# Substitutions in a minibinder against an ankyrin repeat protein

The target is an ankyrin repeat domain-containing protein from Paenibacillus selenitireducens.

Target sequence: MPVGNAHGDLERIKQLLDQEPGLINASWDWGNGDWETALGATAHMGRKDIASFLLSKGARIDLFATAMLGKIDIVIAMLTDNPNLKHSLGPHGIPLINHAEAGGDDSLTVVEYLRQ

Starting binder sequence: SPEKYAELMAILLLAGPLIERRAKRSGKESAAESFRKYVKKTGERARRLFKENADDDDFVKLFKEFEEVADEVLKRL

Predicted starting complex, target first:
Amino acid sequence: MPVGNAHGDLERIKQLLDQEPGLINASWDWGNGDWETALGATAHMGRKDIASFLLSKGARIDLFATAMLGKIDIVIAMLTDNPNLKHSLGPHGIPLINHAEAGGDDSLTVVEYLRQ
Amino acid sequence: SPEKYAELMAILLLAGPLIERRAKRSGKESAAESFRKYVKKTGERARRLFKENADDDDFVKLFKEFEEVADEVLKRL
Repeated sequence: MPVGNAHGDLERIKQLLDQEPGLINASWDWGNGDWETALGATAHMGRKDIASFLLSKGARIDLFATAMLGKIDIVIAMLTDNPNLKHSLGPHGIPLINHAEAGGDDSLTVVEYLRQ
Repeated sequence: SPEKYAELMAILLLAGPLIERRAKRSGKESAAESFRKYVKKTGERARRLFKENADDDDFVKLFKEFEEVADEVLKRL
């Protein structure tokens, strides 16, 4: 039971992408327009390891993942271009600042920026 | 745990479209539709387990159930 359990979960994701590389940006409609990608799920849950792996395979980075990952320069650039993005909602209606909070200590600068 | 929930959701969001796409390519639209409904139900179960603060063993069990169903669908394509 424990053999490969933790390692198998990430390895399973790798295996699925090896089978169908085009799935990296697939989106799933949970209903009523609540669309989610694998990157989006890992972003609002703060799973940096899975999110970083997906990005290395070509996942489209977005504002929510950049906030979770603490990429302050990208967040500033996007909000400077369009300040209304500060109040954006991600999958399941989860606000941008909650994604930043999911990133923990690495994203404190983003959290503080969003609170201004 | 949030970690296991995130892992399961990532797997569902990759495996779901993979199997649905293959079923459609094989001309098996009814199987594709049934599998899509199953993925949605599995995601709802995972979200419920997360809200209930379930043990990681519960997430592993759900994943194993999903794997068995997914493998069976793939064999029949």

All structures and outcomes here are computed predictions, not laboratory measurements.

## Glutamine in place of Phe63

Problem: How does a polar side chain fare here in binder helix 3?

Solution: The design ranks higher and becomes the template for further substitutions. Neither residue steadily touches the target, but binder Arg22 and Glu67 gain packing against target Glu20 and Arg12, respectively, suggesting an indirect effect.

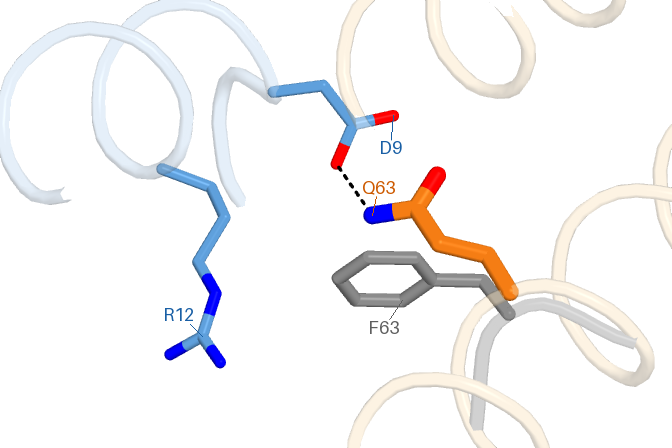
Glutamine (orange) in place of Phe63 (gray), with target Asp9 and Arg12 (blue). Dashes in these pictures mark polar contacts in a single prediction; the text follows the consensus of the predictions, so the two can differ.

## Lysine in place of Arg25

Problem: Does the kind of positive group matter here in binder helix 1?

Solution: The substitution is predicted to be harmless, and the template stays. A salt bridge to target Glu20 disappears, so it probably contributes little.

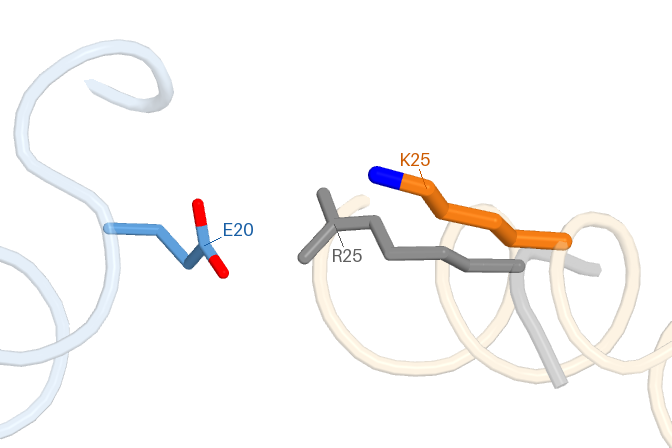
Lysine in place of Arg25, with target Glu20.

## Serine in place of Ala6, valine in place of Ile11

Problem: What follows from adding a hydroxyl and trimming a hydrophobic side chain in binder helix 1?

Solution: The calculation disfavors the pair, which is dropped. Position 6 still meets target Met45 and Arg47, and position 11 target Arg12, so the contacts leave the decline unexplained.

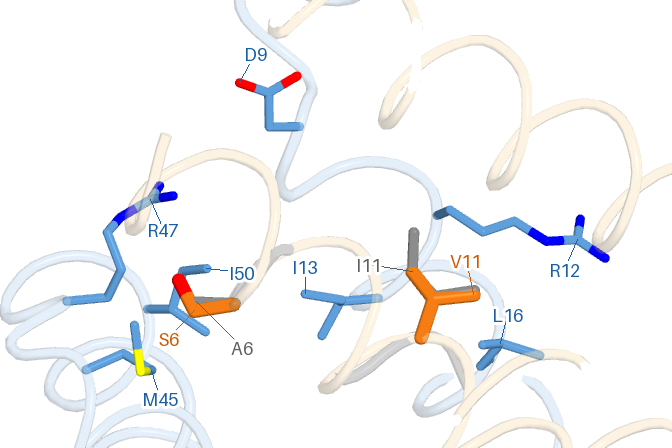
Serine and valine in place of Ala6 and Ile11, with target Arg12, Met45 and Arg47.

## Tyrosine in place of Leu14, glutamate in place of Asp71

Problem: How do larger side chains fare in binder helices 1 and 3?

Solution: The design ranks far lower. In the template, binder Leu14 nestles among target Ile13, Leu16, Leu17, Leu23 and Ala38, while binder Asp71 pairs with target Arg12. The altered binder cannot be placed reliably. Tyrosine may be too bulky and polar for that hydrophobic pocket, but neither substitution is isolated.

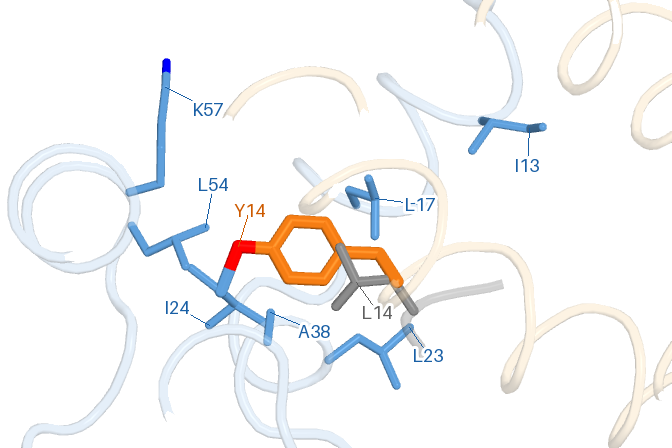
Tyrosine in place of Leu14, with target Ile13, Leu17, Leu23 and Ala38.

## Phenylalanine in place of Leu14

Problem: What does a ring without the hydroxyl do at this binder position?

Solution: It is predicted to destabilize the complex greatly. The ring reaches target Leu54 but loses target Leu17, and binder Ala6, Leu13 and Ala15 also lose contacts. Both aromatic designs fare poorly, suggesting that the pocket selects for shape as well as hydrophobicity. Leucine stays.

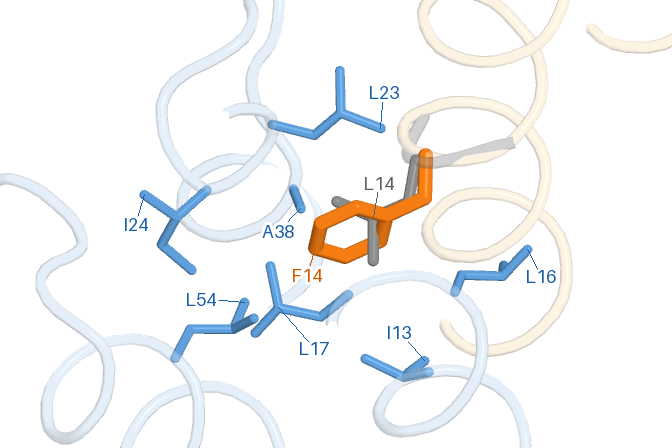
Phenylalanine in place of Leu14, with target Ile13, Leu17, Leu23 and Leu54.

## Proline in place of Asp71

Problem: How does binder helix 3 respond to proline?

Solution: The calculation strongly disfavors it, and aspartate stays. The salt bridge to target Arg12 vanishes, although binder Lys40 and Arg47 gain contacts with target Trp30 and His92. Lacking a backbone amide hydrogen, proline probably also disturbs the helix.

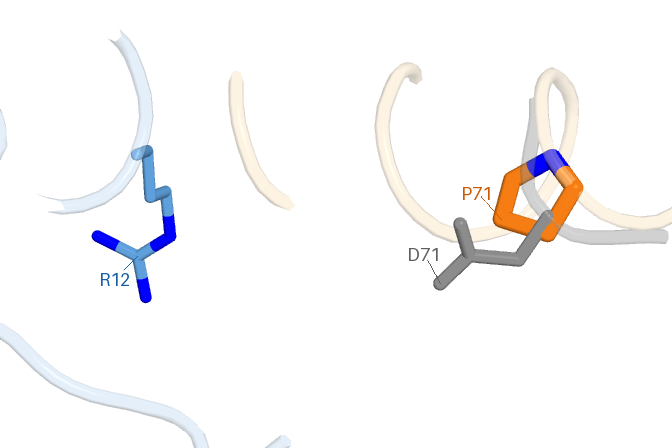
Proline in place of Asp71, with target Arg12.

## Glutamine in place of Glu3, asparagine in place of Arg21

Problem: What happens when neutral amides replace two charges in binder helix 1?

Solution: The design ranks about level with the template, which stays. Glutamine preserves the packing and backbone hydrogen bond with target Arg47, while position 21 only grazes the target either way. Neither charge appears essential.

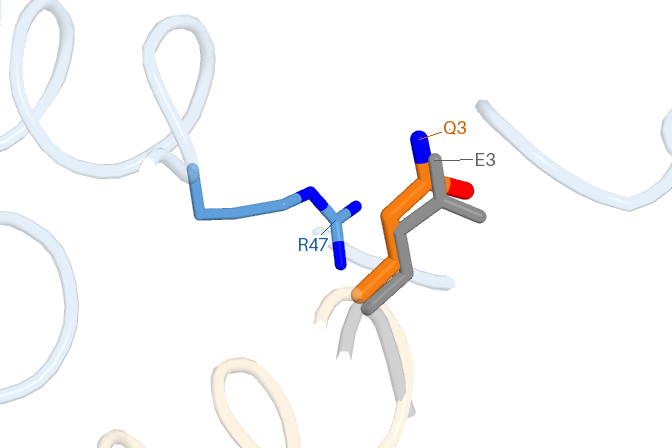
Glutamine in place of Glu3, with target Arg47.

## Serine in place of Arg22

Problem: How does a short, neutral side chain fare here in binder helix 1?

Solution: The design is predicted to bind more weakly and is dropped. Arginine lies against target Glu20 and forms a salt bridge with it. Serine, presumably too short, makes no lasting contact.

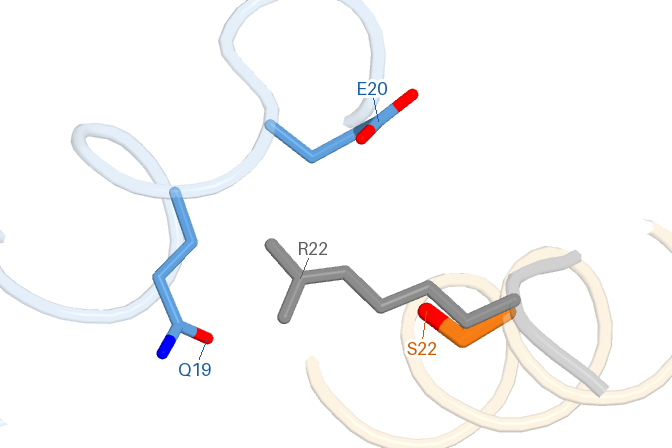
Serine in place of Arg22, with target Gln19 and Glu20.

## Alanine in place of Leu18

Problem: What comes of reducing this side chain in binder helix 1 to a methyl group?

Solution: The substitution is predicted to be harmful, so leucine stays. Contact with target Glu20 survives, but binder positions 18 and 14 both lose target Leu23. Leucine may help seal the hydrophobic pocket's edge.

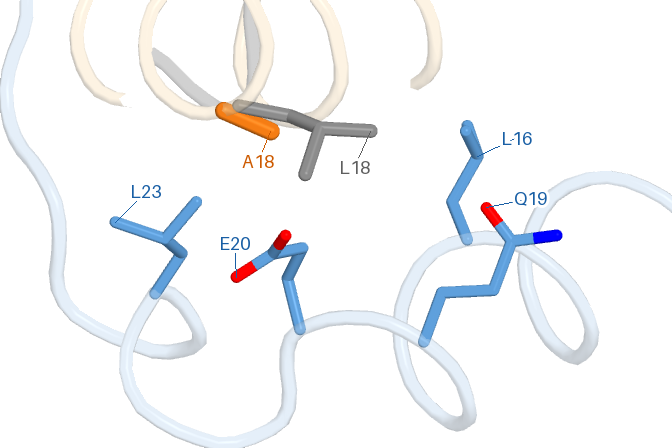
Alanine in place of Leu18, with target Glu20 and Leu23.

## Glutamine in place of Glu3, leucine in place of Ile11

Problem: How does binder helix 1 fare with one charge removed and one branch moved?

Solution: The design ranks lower and is dropped. Both positions keep their partners, target Arg47 and Arg12, but binder Leu14 and Ala15 lose target Leu16. Glutamine appears tolerated in the earlier pairing, so leucine's shape is the likelier cause, though untested alone.

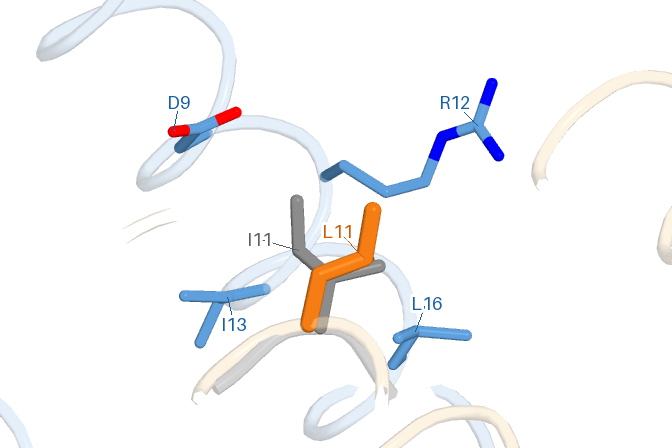
Leucine in place of Ile11, with target Arg12, Ile13 and Leu16.

## Lysine in place of Arg47, glutamate in place of Asp71

Problem: What do charge-preserving substitutions do in binder helices 2 and 3?

Solution: Together they are predicted to destabilize the complex, so the template stays. Position 47 trades a glancing contact with target Trp30 for one with target His92, and position 71 loses its salt bridge to target Arg12. Glutamate's length may misplace the charge, but the effects cannot be separated.

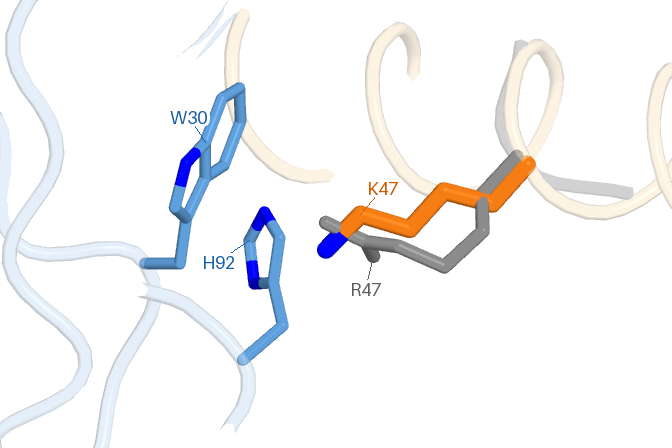
Lysine in place of binder Arg47, with target Trp30 and His92.

## Isoleucine in place of Ala10

Problem: How does added hydrophobic bulk fare here in binder helix 1?

Solution: The design is predicted to bind more tightly and becomes the template. Alanine meets only target Ile13, whereas isoleucine also reaches target Thr42 and Ile50, apparently filling spare room. Binder Met9 and Leu12 gain packing against target Met45 and Trp30, though binder Leu13 and Arg22 lose some.

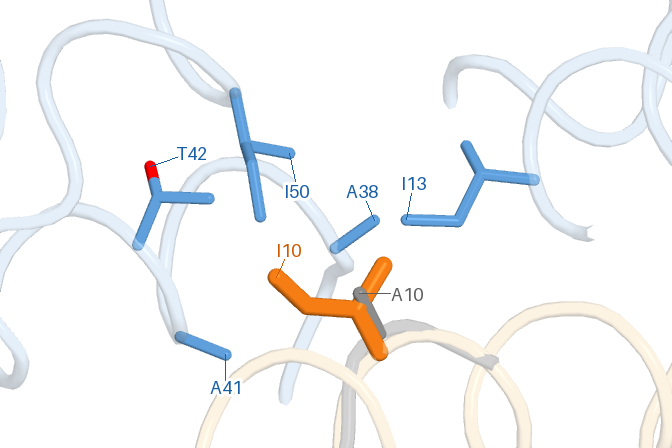
Isoleucine in place of Ala10, with target Ile13, Thr42 and Ile50.

## Phenylalanine in place of Leu12

Problem: What does an aromatic ring do here in binder helix 1?

Solution: It is disfavored by the calculation and dropped. Either side chain rests against target Trp30. Binder Leu13 regains target Ala38 while binder Glu3 loses packing against target Arg47, offering no clear explanation.

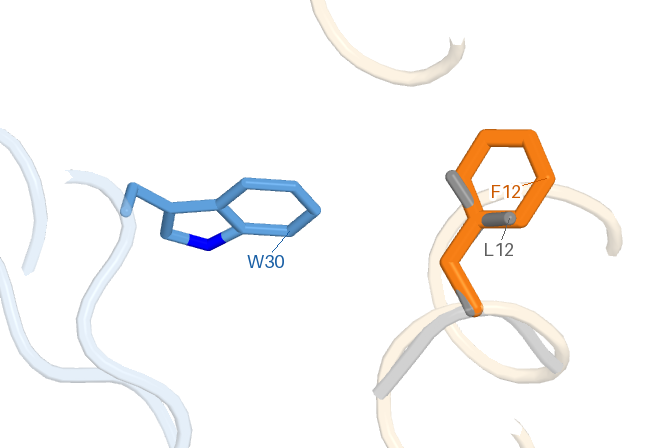
Phenylalanine in place of Leu12, with target Trp30.

## Arginine in place of Lys4

Problem: Does a broader positive group matter near the start of binder helix 1?

Solution: The ranking is essentially unchanged, and lysine stays. Both residues form a salt bridge with target Asp9. Binder Asp71 loses its bridge to target Arg12, suggesting that this pairing is dispensable here.

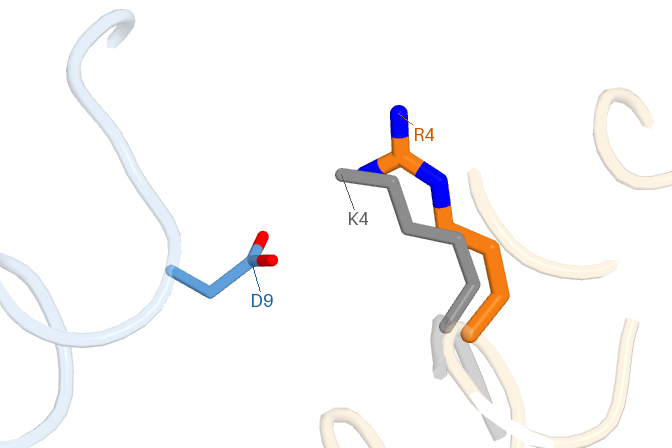
Arginine in place of Lys4, with target Asp9.

## Lysine in place of Arg22

Problem: How does another long, positive residue fare here in binder helix 1?

Solution: It is predicted to be harmless, and the template stays. Lysine gives up the salt bridge to target Glu20 and merely brushes target Gln19. Given serine's result on an earlier template, length or charge may matter more than that particular bridge.

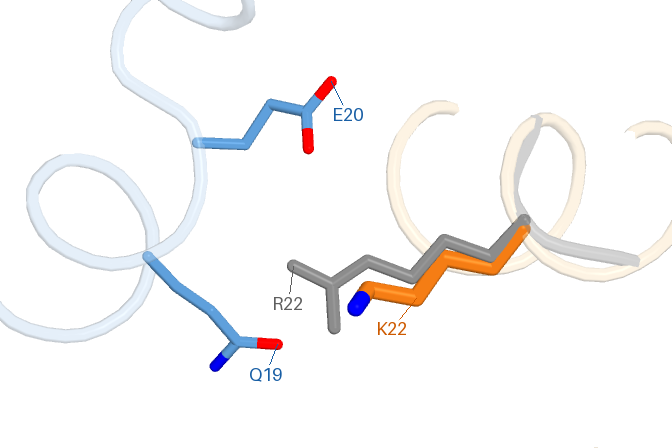
Lysine in place of Arg22, with target Gln19 and Glu20.

## Lysine in place of both Arg36 and Glu67

Problem: What do these lysines do in binder helices 2 and 3?

Solution: The design ranks lower and is dropped. Position 36 still touches target Trp28 but loses a hydrogen bond to the backbone of target Asp29. Position 67 loses its salt bridge to target Arg12 and may now repel it. Either could be responsible.

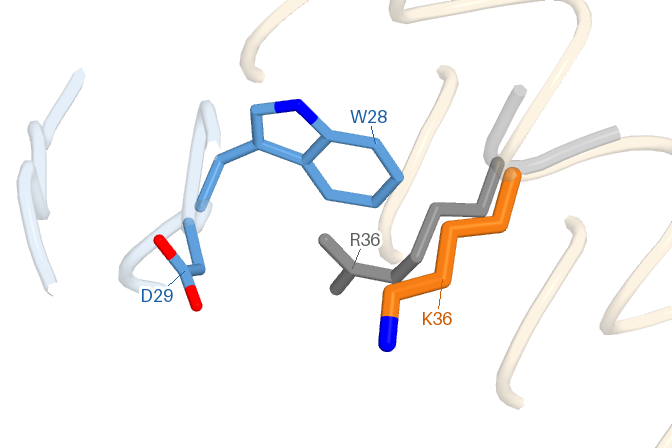
Lysine in place of Arg36, with target Trp28 and Asp29.

## Aspartate in place of Glu7, leucine in place of Pro17

Problem: What follows from shortening an acid and replacing a proline in binder helix 1?

Solution: The pair is predicted to stabilize the complex and is kept. Aspartate adds a salt bridge to target Arg47 while remaining near the like-charged target Asp9. Leucine retains target Ala26 and Trp28, adds target Leu23 and may steady the helix. Binder Glu3, Tyr5 and Leu12 lose contacts, and neither substitution can take sole credit for the net gain.

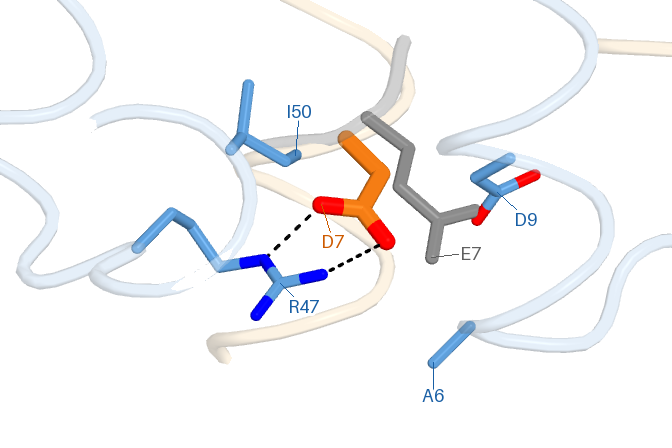
Aspartate in place of Glu7, with target Asp9 and Arg47.

## What this target wants from a binder

The best design overall: SPEKYADLMIILLLAGLLIERRAKRSGKESAAESFRKYVKKTGERARRLFKENADDDDFVKLQKEFEEVADEVLKRL

With Asp7, Ile10, Leu17 and Gln63, the binder ranks far higher than the start, and its interface is confidently predicted. Its Gln63 now forms a hydrogen bond with target Asp9.

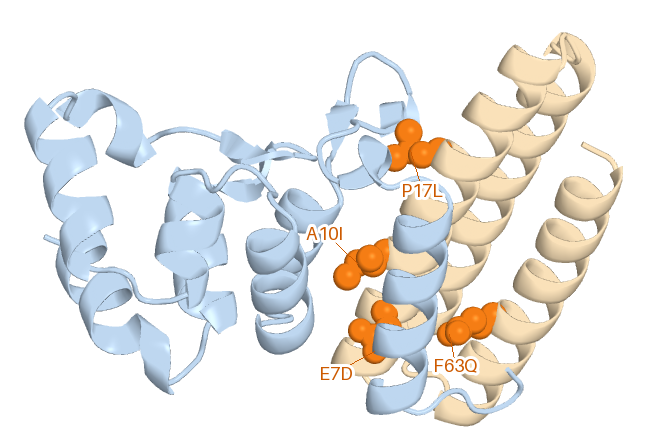
The final complex, with the target pale blue, the binder pale orange and substituted side chains as orange spheres.

The predictions favor an aliphatic face on binder helix 1: isoleucine at 10, leucine at 14 and 18, and probably isoleucine at 11 and leucine at 17. Around it, they favor complementary charges, with binder position 4 positive near target Asp9, position 22 long and positive near target Glu20, and probably acids at 7 and 67 facing target Arg47 and Arg12. Binder Leu13, Arg36 and Val39 cover target Trp28, and glutamine is preferred to phenylalanine at 63. The predictions disfavor aromatic rings at binder positions 12 and 14, small side chains at 18 and 22, and proline at 71.